Q: The target is the flagellar assembly factor FliW from Candidatus Paracaedibacteraceae: MNCETLSIPMTNPHLSERRVIMPQGIIGFGDIQHYTLTPLVLGEGTGLFWELQSVEDMDTSFILMSLPRLKIGETTISDLDFAAAIKHLGINPGDVETYLIISIEMDARGEKTVTANIRAPFVFHSASNRGWQVVLSDPKYPMAQVI

The starting binder is this antibody Fv: VH: EVQLQQSGPELVKPGASVKMSCKASGYTFTRNDIHWVKQKPGQGLEWIGYIDPEDGETKYNEKFKGKATLTSDKSSSTAYMELSSLTSEDSAVYYCARGKLFAYWGQGTLVTVSA VL: DIVMTQSPATLSVTPGDRVSLSCRASQSILLNLHWYRQKSHESPRLLIKYVTLLASGIPSRFSGSGSGSDFTLSINSVEPEDVGVYYCQNLINNVATFGSGTKLEIK

A: Every structure here is a computed model of binder and target, and every outcome is a prediction, not a measurement.

Q: With H: and L: marking the sequentially numbered heavy and light chains, and target residues unprefixed, does L:L31->F improve predicted binding?

A: Yes, and this variant becomes the current lead. In CDR-L1, the leucine rests against L42, F49 and I104. Phenylalanine keeps those partners and also reaches L40, I63 and I102, while L:Y50 gains contact with L40. The larger ring seems to fill this hydrophobic patch more completely.

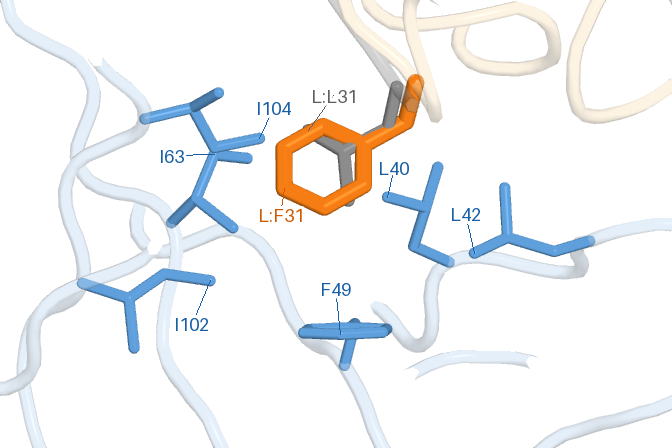
L:L31->F, with the old side chain in gray, the new one in orange, and target residues L40, L42, F49, I63, I102 and I104 in blue. Only one of the repeated predictions is pictured each time, with dashes for its possible hydrogen bonds; a bond that most other predictions lack is treated as absent in the text.

Q: Which direction does binding move with H:K100->L?

A: Downward, in the prediction, so the lysine stays. This CDR-H3 residue only grazes D59 and S61, and leucine is just as marginal beside D59 and T60. The cost may lie with its neighbors: H:L101 and H:A103 lose their backbone hydrogen bonds to D59, and H:R98 stops packing against it. New contacts from H:A103 to D59 and L:I92 to K112 apparently do not compensate.

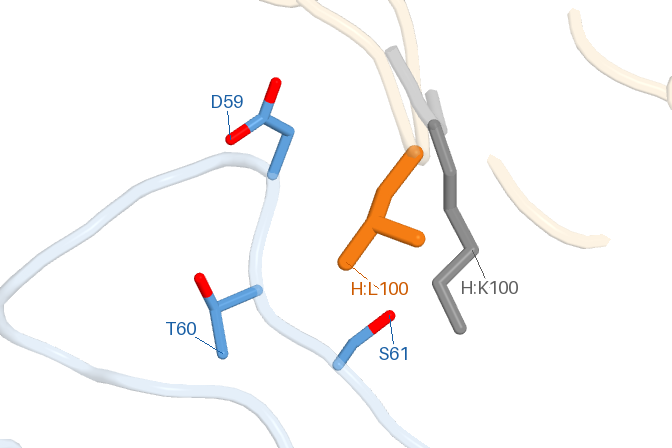
H:K100->L beside target residues D59, T60 and S61.

Q: Is H:N32->F likely to strengthen binding?

A: Yes, the models favor it, and it joins the current lead. The CDR-H1 asparagine hardly reaches D59, whereas phenylalanine lies against F29, D57, D59 and T60. H:R31 also gains a hydrogen bond to the G28 backbone. The ring probably helps by spanning the space between F29 and the acidic loop around D59.

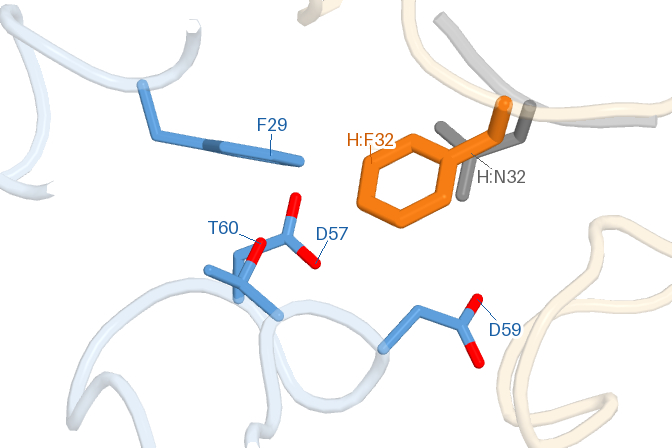
H:N32->F with target residues F29, D57, D59 and T60.

Q: Does H:K100->T improve binding to the target?

A: No, it makes predicted binding far worse, and the variant is dropped. In the current lead, the lysine hydrogen-bonds to the S61 backbone. Threonine only brushes D59, and H:F32 loses contact with T60. In this setting, the shorter side chain seems to give up a backbone bond without getting anything back.

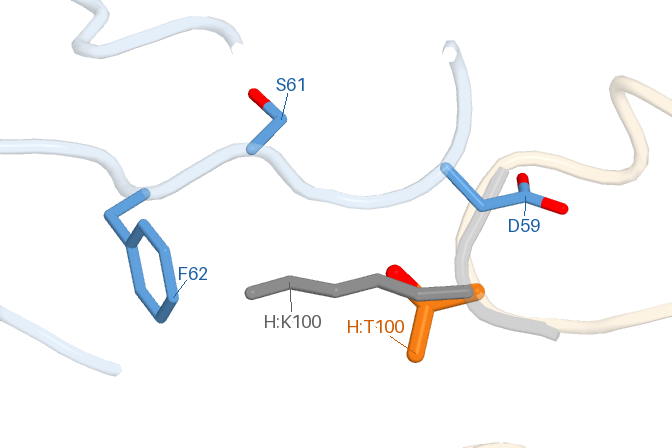
H:K100->T near target residues D59, S61 and F62.

Q: Which direction does binding move with H:E57->K?

A: Nowhere; the prediction stays about flat, and the glutamate remains. Neither residue makes steady contact with the target from this CDR-H2 position, which probably explains why even a charge reversal matters so little.

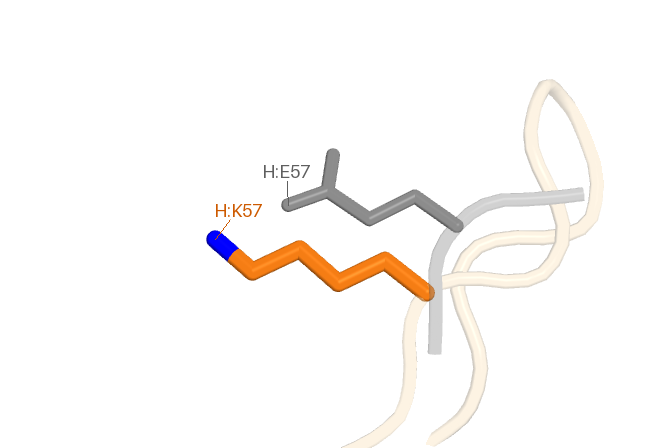
H:E57->K, with no target residue close enough to be drawn.

Q: Is H:F102->W likely to strengthen binding?

A: No, it is predicted to be neutral, so the current lead stands. This CDR-H3 residue hydrogen-bonds to D59 through its backbone, which either amino acid can do. The larger ring adds no contact, and H:F32 loses its hold on T60 with no clear penalty.

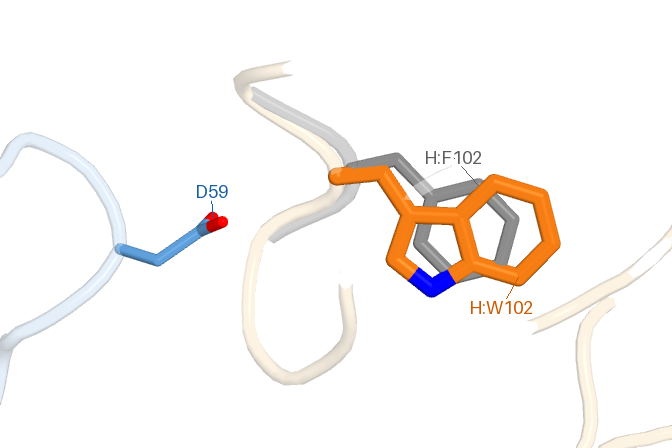
H:F102->W beside target residue D59.

Q: Does H:D55->N improve binding?

A: No, it is roughly neutral in the models and is not kept. The replacement removes a negative charge from CDR-H2, but neither aspartate nor asparagine has a consistent partner on the target.

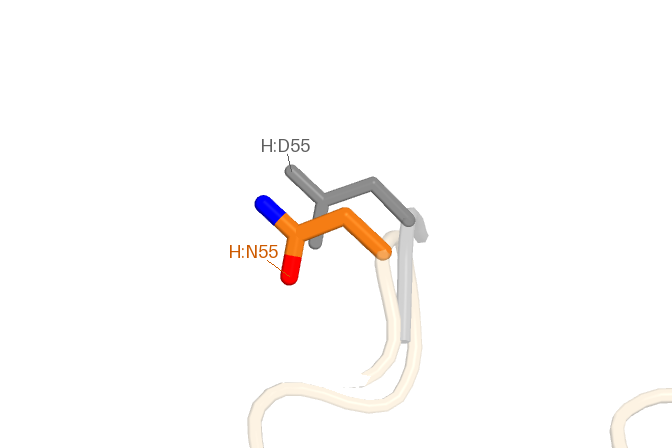
H:D55->N, with no target residue near enough to appear.

Q: Which way does binding move with L:L30->F?

A: It is expected to stay about level, so the leucine stays. Both side chains lie against I104 and K112 from CDR-L1, and the variant adds a hydrogen bond from L:Q27 to K112. Unlike the ring next door at L:F31, this one finds no new partners, which may be why its bulk brings no benefit.

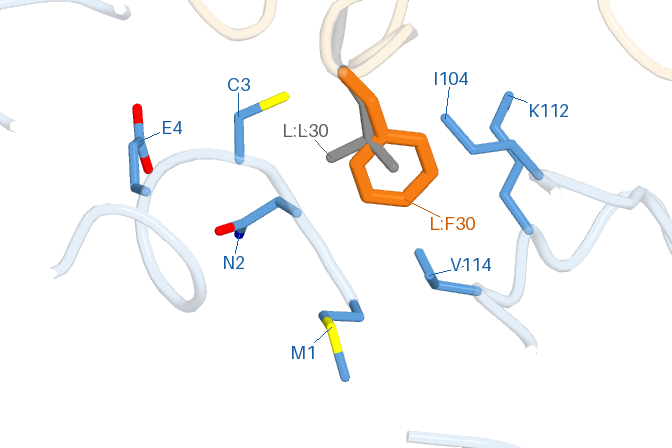
L:L30->F with target residues including E4, I104, K112 and V114.

Q: Are H:F32->L, L:S28->R, L:L30->S and L:N93->D together likely to strengthen binding?

A: No, they are predicted to weaken it greatly, and none is kept. In the current lead, H:F32 sits against F29 and the D59 loop, L:S28 in CDR-L1 hydrogen-bonds to E4, and L:L30 meets I104 and K112. L:N93 in CDR-L3 touches E105 and M106 and bonds to the M106 backbone. The variant cannot be placed reliably on the target, so its contacts are unknown. Reduced hydrophobic packing is a plausible cause, but no single replacement can be blamed.

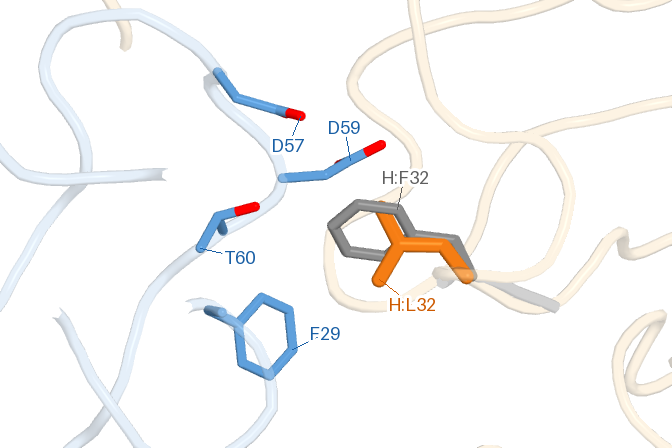
H:F32->L with target residues F29, D57, D59 and T60.

Q: Does combining H:F102->L, H:A103->Q, L:F31->Y and L:T52->S improve binding?

A: No, modeled binding is far worse, and the set is discarded. In CDR-H3, H:L102 loses the backbone bond to D59, while H:Q103 keeps the alanine's contacts and adds packing with D59 and a bond to the M58 backbone. L:Y31 brings a hydroxyl to the hydrophobic patch and loses F49. In CDR-L2, L:S52 bonds to the backbone of V41, which threonine only skimmed. Elsewhere, H:R31 loses its G28 bond, and H:F32 parts from F29 and T60. The losses seem to outweigh the gains, though the replacements cannot be judged separately.

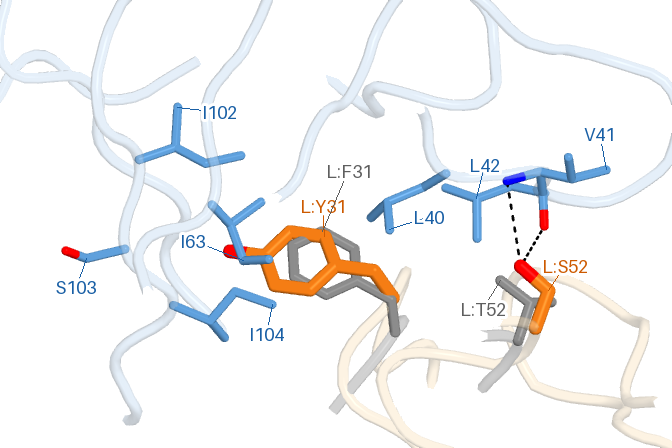
L:F31->Y and L:T52->S with target residues L40, V41, L42, I63, I102 and I104.

Q: Which direction does binding move with H:R98->Y?

A: Sharply downward in the prediction, so the arginine stays. From the base of CDR-H3, it forms salt bridges with D57 and D59. Tyrosine still leans on D59 but has no positive charge to pair with either carboxylate. H:L101 also loses its packing and backbone bond with D59, and H:R31 its bond to G28. The charge pairing probably anchors this part of the interface.

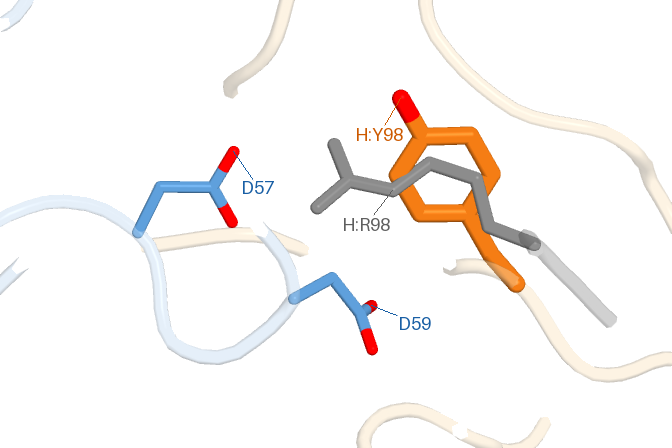
H:R98->Y beside target residues D57 and D59.

Q: Is L:S28->E likely to strengthen binding?

A: No, the models suggest it is neutral, and the serine remains. Its hydrogen bond to E4 gives way to one from the glutamate's backbone to K112, and L:F31 loses contact with L42. This looks like a roughly even trade, with the new charge forming no salt bridge.

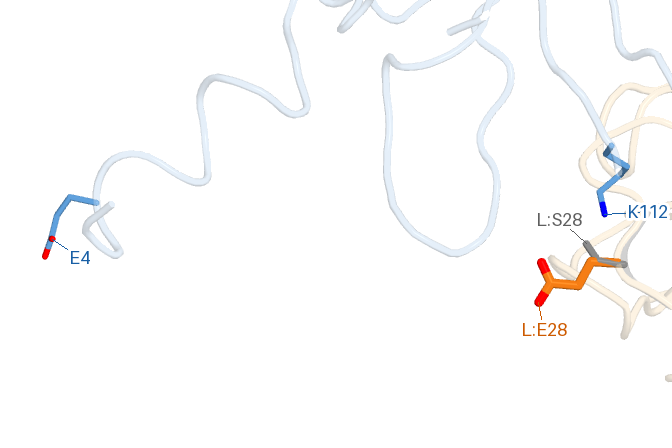
L:S28->E with target residues E4 and K112.

Q: Does L:L53->Y improve binding to the target?

A: No, it makes predicted binding much worse, so the leucine is retained. In CDR-L2, it nestles against L40 and E51. Tyrosine keeps both, adds T38 and P39, and hydrogen-bonds to the P39 and L40 backbones. Farther away, however, H:R31 loses G28, H:F32 loses F29 and L:L30 loses I104. The local contacts do not explain the drop; perhaps the bulkier residue shifts how the whole antibody sits.

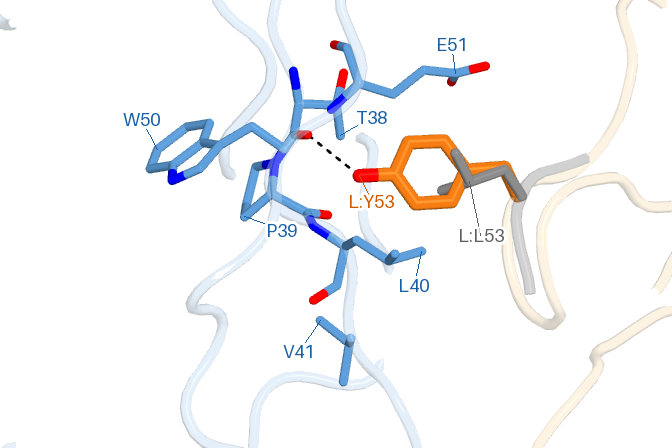
L:L53->Y with target residues T38, P39, L40 and E51.

Q: Which direction does binding move with H:K100->T, H:F102->W, L:N32->T and L:L54->S together?

A: Upward, by the prediction, and all four enter the current lead. H:T100 exchanges the lysine's bond to the S61 backbone for one to the D59 backbone, and H:W102 preserves its own backbone bond to D59. L:T32 in CDR-L1 only grazes I104, as the asparagine did, and neither L:L54 nor L:S54 in CDR-L2 has a steady target contact. H:L101 stops packing against D59, and L:N93 loses its M106 bond.

These contacts do not fully explain the gain. Alone, H:K100->T is predicted to be far worse and H:F102->W neutral, so the replacements appear to depend on one another. The new setting may let threonine form the bond it lacks on its own.

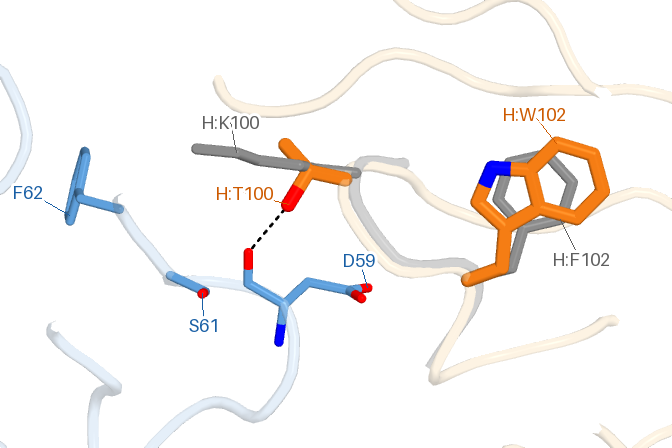
H:K100->T and H:F102->W near target residues D59, S61 and F62.

Q: Is L:N93->D likely to strengthen binding?

A: No, it is probably neutral according to the models, and it is not adopted. Asparagine and aspartate are similar in shape, and both rest against E105. The added negative charge carries no evident cost, even beside a glutamate.

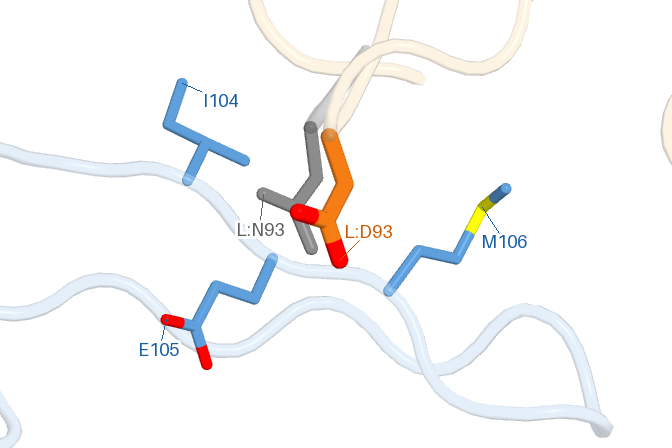
L:N93->D with target residues I104, E105 and M106.

Q: Does the combination of H:R98->T, H:G99->R, L:F31->R and L:T52->A improve binding?

A: No, computed binding is far worse, and the current lead stands. No dependable arrangement of the complex emerges, so only the old contacts can be described. H:R98 pairs with D57 and D59, H:G99 lightly touches D59, L:F31 fills the hydrophobic patch, and L:T52 meets V41. Removing the salt-bridging arginine and putting a charge among nonpolar residues could each hurt, but their shares cannot be separated.

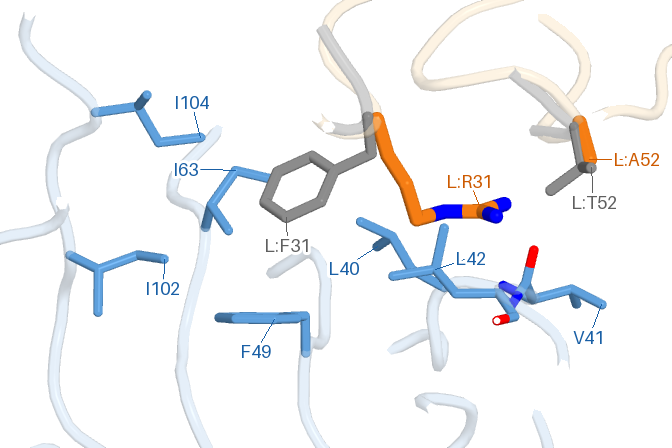
L:F31->R and L:T52->A, laid onto the earlier design's pose, with target residues L40, V41, L42, F49, I63, I102 and I104.

Q: Which direction does binding move with L:S56->T?

A: Nowhere; the prediction is essentially flat, and the serine stays. Both residues contact M58 from CDR-L2, and threonine's extra methyl group finds no further partner.

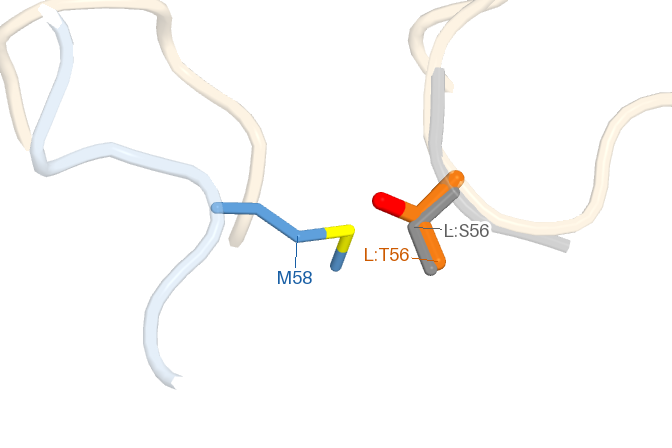
L:S56->T beside target residue M58.

Q: Which design is best overall?

A: The one carrying H:N32->F, H:K100->T, H:F102->W, L:L31->F, L:N32->T and L:L54->S. It is predicted to bind far better than the starting Fv, and its interface is modeled with confidence.

Its sequence is: VH: EVQLQQSGPELVKPGASVKMSCKASGYTFTRFDIHWVKQKPGQGLEWIGYIDPEDGETKYNEKFKGKATLTSDKSSSTAYMELSSLTSEDSAVYYCARGTLWAYWGQGTLVTVSA VL: DIVMTQSPATLSVTPGDRVSLSCRASQSILFTLHWYRQKSHESPRLLIKYVTLSASGIPSRFSGSGSGSDFTLSINSVEPEDVGVYYCQNLINNVATFGSGTKLEIK

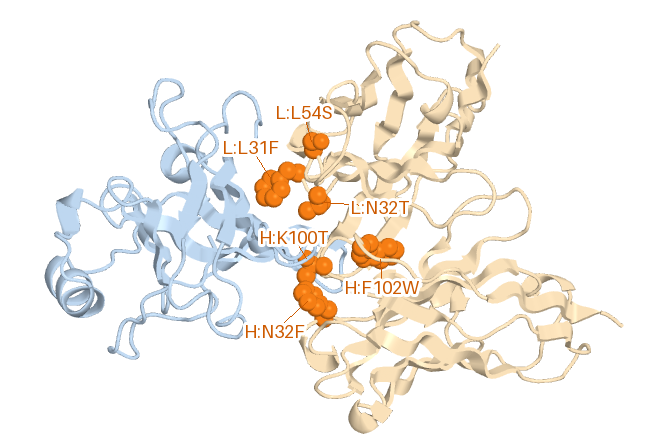
The whole final complex, with the target in pale blue, the binder in pale orange, and side chains that differ from the start as orange spheres.

Q: What does this target want from a binder?

A: The predictions favor phenylalanine at two sites: L:F31 in the hydrophobic patch of L40, L42, F49, I63 and I104, and H:F32 against F29, D59 and T60. They also favor a positive H:R98 facing D57 and D59, with the backbone of H:L101 through H:A103 placed to hydrogen-bond to D59. H:T100 is favored only alongside its companion replacements. The salt bridges from H:R31 to D31 and L:K49 to E51 persist, as does packing by H:Y104, L:Y50 and L:I92, though no variant tests those residues.

The models are largely indifferent to the single replacements in CDR-H2 and at L:S28, L:L30, L:S56 and L:N93. They argue against removing the charge of H:R98, exchanging H:K100 alone for leucine or threonine, or enlarging L:L53 to tyrosine. A polar or charged replacement for L:F31 also looks risky, although that evidence comes only from combinations. Overall, they favor added packing that leaves the rest of the interface in place.